# Minibinder mutations against glycine cleavage system H protein

The target is glycine cleavage system H protein.

Target sequence: MKIDQNARYTKTHEWARKEDDVFVIGISDYAQSTLSDIVYVELPEVGDEIIGGDQFGVVESVKAAADVFSPLSGEVVAINEALEDAPEVVNSDAFGDGWLIKIKAGDETEWDTLLTPEDYQQVIETESE

Starting binder sequence: PPLGRRGRRRQRRRRAAIIKRLNRIYRALRDQVKREFAGFPRLAEEILAALRLALKEAQKAVP

Predicted structure:
């Protein structure tokens, strides 16, 4: 399982990575592999306010529909519109082109509460047993 | 011969438009199944799983 060393994580398998003045958010490589083939993604709208820990979207695969929860609070400033017609990019590049939303964080101190890559590795190992 | 740059762009736009239509149809069916079978959650989930598989196959069939 790939784990991006520049990201931080939730126990529900979302990642956040700081890029310039925004945070990029997606689901982890572990999450996409567990879900299998992703066929549909439901995302918020640009301008929506998100509270950390709240659901902002849904990722739907042949096996299941999974709610996606935000690691951080903030305003949605971009959504990955490519997923409308190529949702399988979440499977192939979960930490790259498979990103879901970008937010302008309201409280960047929330970043410090997220799991480091090392702590997240432990979460994956516990769940995959 | 392979498609040139303008041909590939037109094909990508056509593909995207078809997939957007498929996804709108899927979303409508998903929501209808959830409403119609709210009293039968196991059956609803079986139908939804079948719809997701059908969506995957339809996406693969788009040129």
């Amino acid at each position: 399982m790939k784990i991006d060393q520049n990201a931080r994580y939730t126990k529900t398998h979302e990642w956040a990575r700081k890029e310039d003045d925004v945070f990029v958010i997606g689901i982890s490589d572990y999450a996409q592999s567990t879900l299998s083939d992703i066929v549909y993604v439901e995302l918020p709208e640009v301008g929506d306010e998100i509270i950390g820990g709240d659901q902002f979207g849904v990722v739907e695969s042949v096996k299941a529909a999974a709610d996606v929860f935000s690691p951080l609070s903030g305003e949605v400033v971009a959504i990955n519109e490519a997923l409308e017609d190529a949702p399988e990019v979440v499977n192939s590049d979960a930490f790259g082109d498979g990103w879901l939303i970008k937010i302008k964080a309201g409280d960047e101190t929330e970043w410090d509460t997220l799991l480091t890559p090392e702590d997240y590795q432990q979460v994956i190992e516990t769940e995959s047993e | 011969p392979p498609l040139g740059r303008r041909g590939r762009r037109r094909q990508r736009r056509r593909r995207a438009a078809i997939i957007k239509r498929l996804n709108r149809i899927y979303r409508a069916l998903r929501d209808q199944v959830k409403r119609e079978f709210a009293g039968f959650p196991r059956l609803a989930e079986e139908i939804l799983a079948a719809l997701r598989l059908a969506l995957k196959e339809a996406q693969k069939a788009v040129p």

All structures and effects on binding described here are computed predictions, not laboratory measurements.

## Charged side chains on the binder's two helices

Candidate 1. With the starting design as the reference, what does K20R do in the binder's first helix?

Prediction: The modelled interaction gets much weaker. Lys20 rests against the target's Glu84, but with arginine there the binder cannot be placed reliably. The positive charge is unchanged, so the shape of arginine's broad tip may be the difficulty. Lys20 stays.

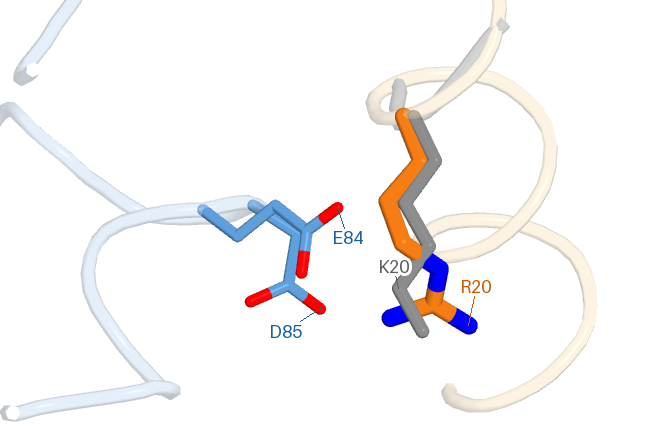
K20R is overlaid on the reference pose near target Glu84 and Asp85, with the old side chain gray, the new one orange and the target's residues blue. Here and below, any dashes link polar atoms that lie close in one sampled model; only those that persist from model to model count as bonds in the text.

Candidate 2. How does the binder respond to R52P in its second helix?

Prediction: This mutation is predicted to impair binding severely and is dropped. Arg52 lies against the target's Val39, Glu60, Ser61 and Ala64, whereas the proline variant has no dependable docked position. Proline lacks arginine's reach and tends to disrupt helices, and either property could contribute.

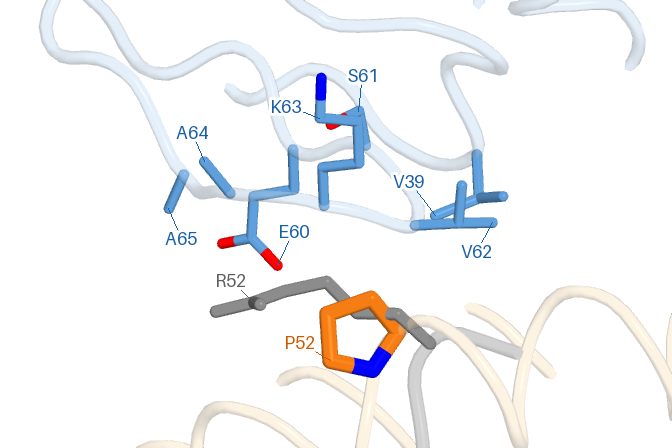
R52P is shown with target Val39 and the stretch from Glu60 to Ala65.

Candidate 3. What follows from R30F in the first helix?

Prediction: A far weaker modelled interaction follows, and the reference stands. The binder's Arg30 forms salt bridges with Glu42 and Glu60, acidic residues on the target's strands. With phenylalanine, no convincing complex emerges, plausibly because an uncharged ring cannot balance these carboxylates.

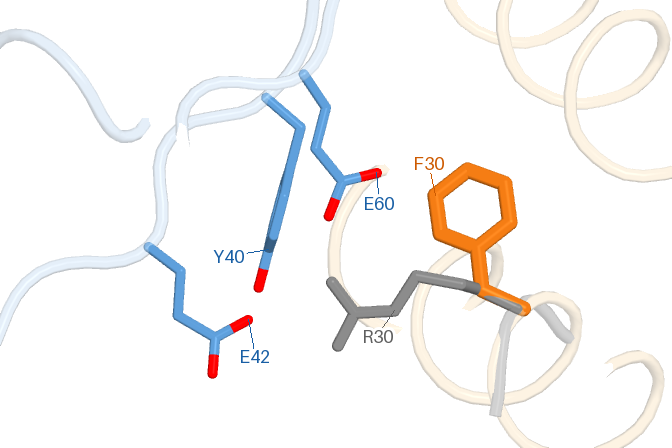
R30F is superimposed on the reference pose beside target Tyr40, Glu42 and Glu60.

Candidate 4. What is the effect of K56F in the second helix?

Prediction: K56F is predicted to improve binding, and this candidate becomes the reference. Lys56 touches the target's Asp37, Val39 and Val62, forming a salt bridge with Asp37. Phenylalanine keeps the same neighbours without the bridge, and the binder's Gln59 now also packs against Val39. A nonpolar ring probably suits the valines well enough to outweigh the lost charge pair.

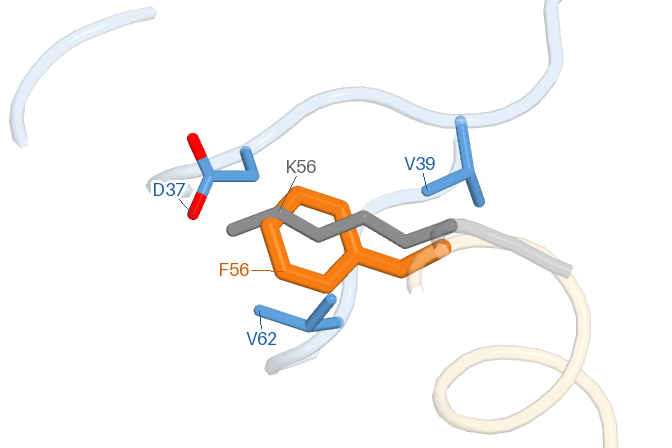
K56F appears among target Asp37, Val39 and Val62.

## Along the target's strands and beside its helix

Candidate 5. With Phe56 in place, how does R30L in the first helix fare?

Prediction: The modelled interaction becomes much weaker, so Arg30 is retained. Its salt bridges to the target's Glu42 and Glu60 are impossible for leucine, and the variant's placement is uncertain. Leucine is comfortable in helices, which points to lost interface chemistry as a likelier cause than a damaged fold.

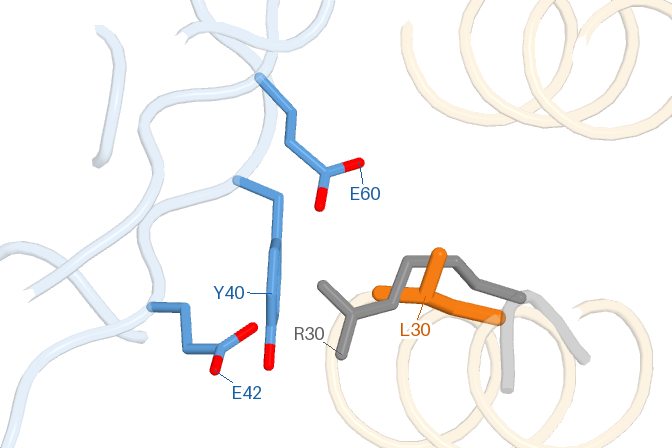
R30L is drawn with target Tyr40, Glu42 and Glu60.

Candidate 6. What does Q59Y do toward the end of the second helix?

Prediction: Predicted binding is about the same, and the reference keeps Gln59. Glutamine and tyrosine each lean on the target's Val39 and hydrogen-bond to its backbone. The larger ring finds no additional partner, which may be why it offers no advantage.

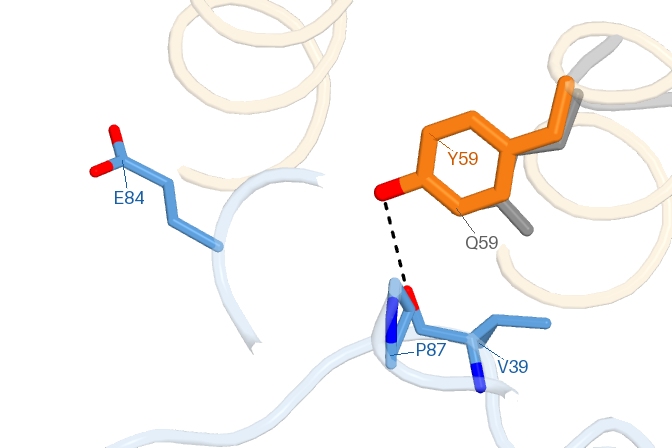
Q59Y is shown near target Val39, Glu84 and Pro87.

Candidate 7. How does R30N, which puts a small amide in the first helix, compare with the reference?

Prediction: It is predicted to impair binding greatly and is set aside. Where Arg30 pairs with the target's Glu42 and Glu60, asparagine leaves the binder without a well-defined position. Polarity alone appears insufficient, since asparagine can donate hydrogen bonds but is short and neutral.

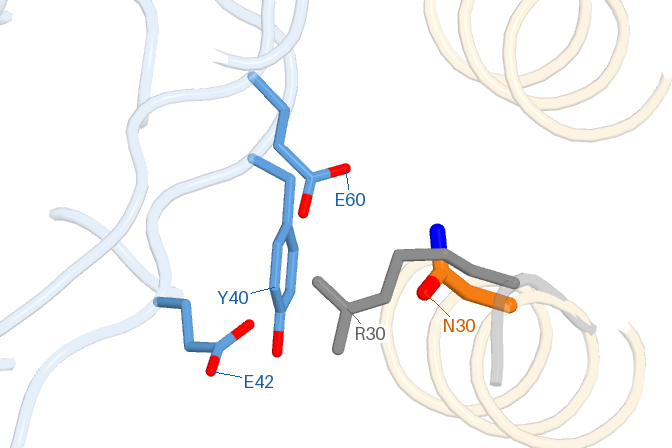
R30N appears beside target Tyr40, Glu42 and Glu60.

Candidate 8. What happens with A16N, earlier in the first helix?

Prediction: The interaction weakens sharply in the model, and Ala16 remains. Its methyl group sits against Asp85 in a helix of the target, while the asparagine variant yields no trustworthy arrangement. A larger polar group may not fit here, and asparagine is also less favorable to a helix than alanine.

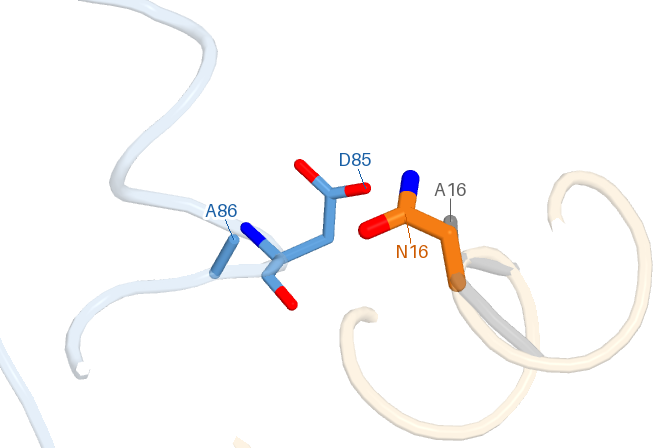
A16N is laid onto the reference pose next to target Asp85 and Ala86.

Candidate 9. What does the first-helix mutation R30A do?

Prediction: R30A is predicted to impair binding heavily, leaving the reference unchanged. Alanine removes the group that bridges to the target's Glu42 and Glu60, and the docking becomes unreliable. Because alanine is small and favors helices, crowding or distortion is unlikely. The simplest inference is that the interface depends on what arginine itself supplies.

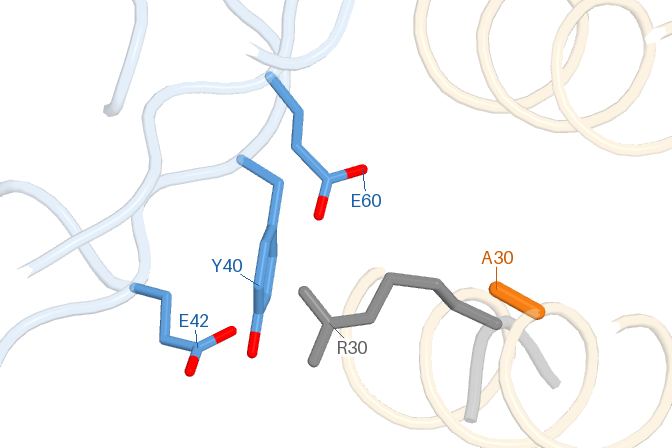
R30A is displayed with target Tyr40, Glu42 and Glu60.

Candidate 10. How does R52L in the second helix affect the complex?

Prediction: The modelled interaction gets far weaker, so Arg52 stays. In the current reference it contacts the target's Val39, Glu60, Ser61 and Ala64 and hydrogen-bonds to the Ser61 backbone. Leucine gives no credible bound structure. Since it suits a helix far better than proline does, the shared problem is probably the loss of arginine's length and charged, hydrogen-bonding tip.

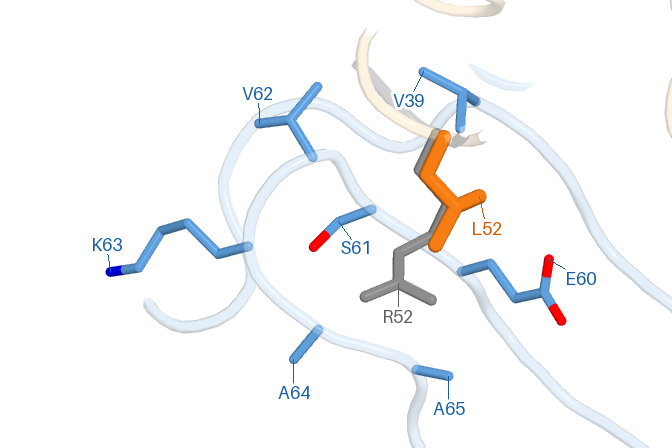
R52L is drawn alongside target Val39 and residues Glu60 through Ala65.

## Around the target's Val39 and Tyr40

Candidate 11. What comes of R27K in the first helix?

Prediction: The modelled interaction gets stronger, and Lys27 joins Phe56 in the reference. Both arginine and lysine lie against the target's Tyr40, and both are positively charged. The contacts do not explain the gain.

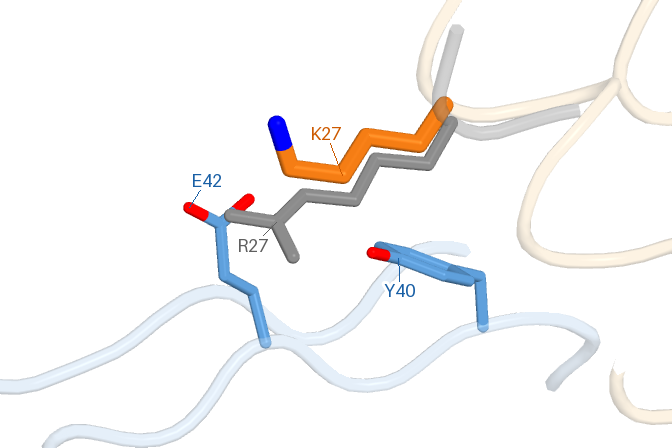
R27K is shown beside target Tyr40 and Glu42.

Candidate 12. What is the effect of F56Y, which adds a hydroxyl to a ring in the second helix?

Prediction: Binding is predicted to be essentially unchanged, and Phe56 is kept. Either ring rests on the target's Asp37, Val39 and Val62. This suggests that the shared aromatic surface is what counts, with the hydroxyl tolerated but making no new hydrogen bond to the target.

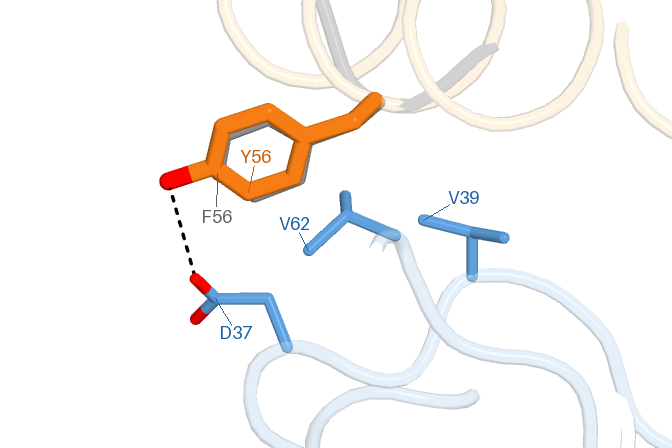
F56Y is pictured with target Asp37, Val39 and Val62.

Candidate 13. How does N23Q, which lengthens an amide side chain in the first helix, fare?

Prediction: The mutation is predicted to improve binding and is carried forward with Lys27 and Phe56. Asn23 touches the target's Tyr40 and hydrogen-bonds to the backbone of its Glu84. Gln23 keeps the Tyr40 contact but bonds to the backbone of target Val39 instead, while the binder's Gln59 stops packing against that valine. The extra methylene may let the amide reach a better-placed partner on the strand.

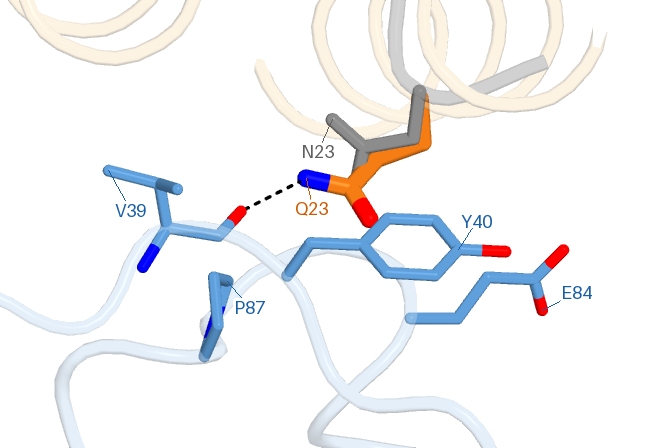
N23Q appears with target Val39, Tyr40, Glu84 and Pro87.

Candidate 14. What happens when Y26F takes a hydroxyl off a ring in the first helix?

Prediction: The modelled interaction gets weaker, and Tyr26 stays. Both rings contact the target's Tyr40 and Glu60, but only tyrosine hydrogen-bonds to Glu60. In the variant, the binder's Arg52 gains a salt bridge to that glutamate, which apparently does not make up for the missing hydroxyl.

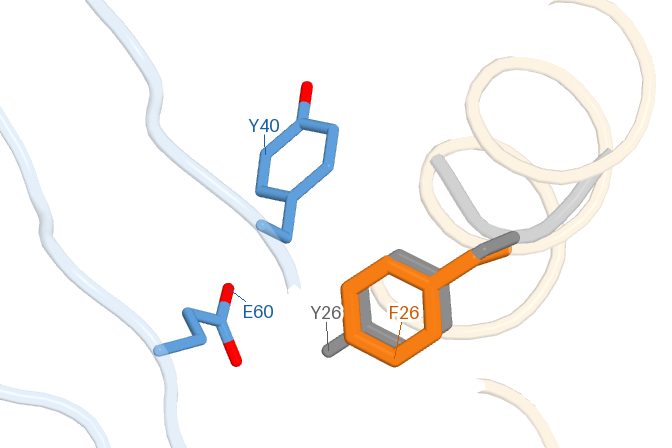
Y26F is drawn next to target Tyr40 and Glu60.

## The target's acidic patches and Val39

Candidate 15. How does the current reference respond to R30P in its first helix?

Prediction: Proline is predicted to impair binding severely and is not adopted. Arg30's salt bridges to the target's Glu42 and Glu60 cannot form, and the binder has no clear resting place. Proline may also bend the helix, but the loss of a long, positive side chain is common to every replacement tried here.

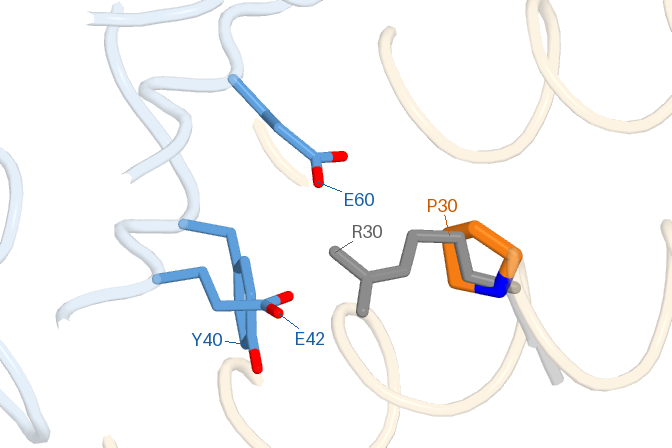
R30P is overlaid on the reference pose with target Tyr40, Glu42 and Glu60.

Candidate 16. What does L55E do in the second helix?

Prediction: It makes the modelled interaction much weaker, so Leu55 is retained. Leucine makes a hydrophobic contact with the target's Val39, whereas the glutamate variant cannot be positioned with confidence. Burying a carboxylate against valine is likely to be costly, particularly on an already acidic surface.

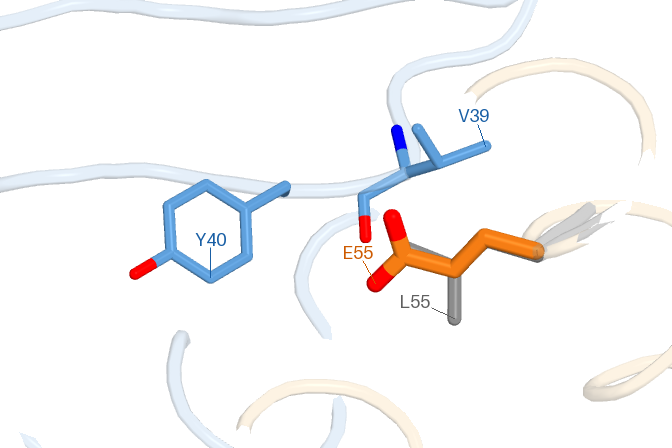
L55E is superimposed on the reference pose near target Val39 and Tyr40.

Candidate 17. What follows from K20H in the first helix?

Prediction: K20H is predicted to impair binding, and the reference keeps Lys20. Lysine now lies against both Glu84 and Asp85 of the target, as does histidine, so the contacts alone do not explain the drop. Histidine is shorter and mostly neutral. Together with the arginine result, this suggests that the site favors a positive charge on a slim, flexible chain.

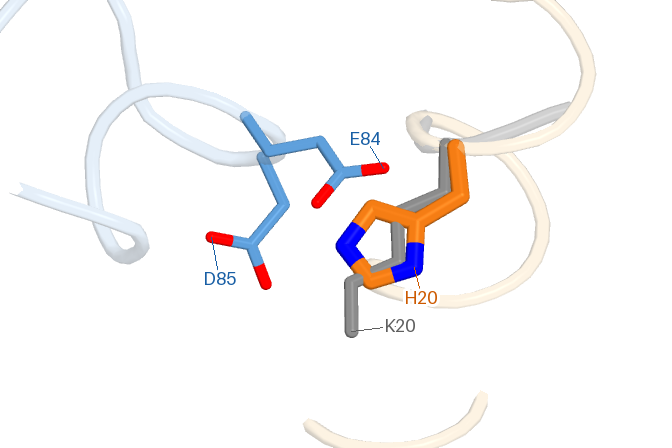
K20H is shown beside target Glu84 and Asp85.

## The whole interface

The best design overall is candidate 13, which combines N23Q, R27K and K56F. Its interface is modelled with confidence, and its predicted binding is far better than that of the starting design.

Final binder sequence: PPLGRRGRRRQRRRRAAIIKRLQRIYKALRDQVKREFAGFPRLAEEILAALRLALFEAQKAVP

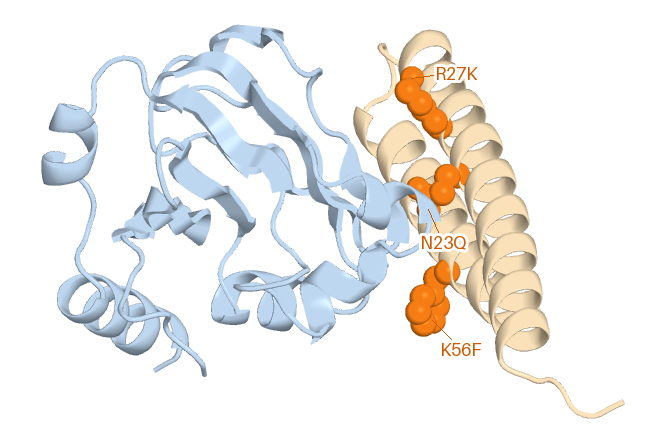
The final complex shows the target in pale blue and the binder in pale orange, with the side chains changed by N23Q, R27K and K56F as orange spheres.

The predictions favor a binder that meets the target's strands with long, positive side chains. Binder Arg30 pairs with target Glu42 and Glu60, and none of the neutral replacements tried stands in for it. Binder Arg52 extends over target Val39, Ser61 and Ala64 and bonds to the Ser61 backbone. Facing the target's helix at Glu84 and Asp85, the preferred binder residues are a small Ala16 and a flexible, charged Lys20. Binder Ile19 also touches Asp85, but no candidate varies it.

Around target Val39, the predictions favor nonpolar cover from binder Leu55 and from an aromatic ring at position 56, either phenylalanine or tyrosine, which also reaches target Val62. Against target Tyr40, they favor binder Gln23, Tyr26 and Lys27, with Gln23 bonding to the Val39 backbone and Tyr26 to Glu60. Binder position 59 accepts glutamine or tyrosine about equally where tested, and it lies outside the final interface.

The changes to avoid, by these predictions, are neutral residues at binder positions 30 and 52, a negative charge at 55, asparagine at 16 and loss of the hydroxyl at 26. Nor should equal charge be taken to mean equal fit, since lysine is favored over arginine at both 20 and 27.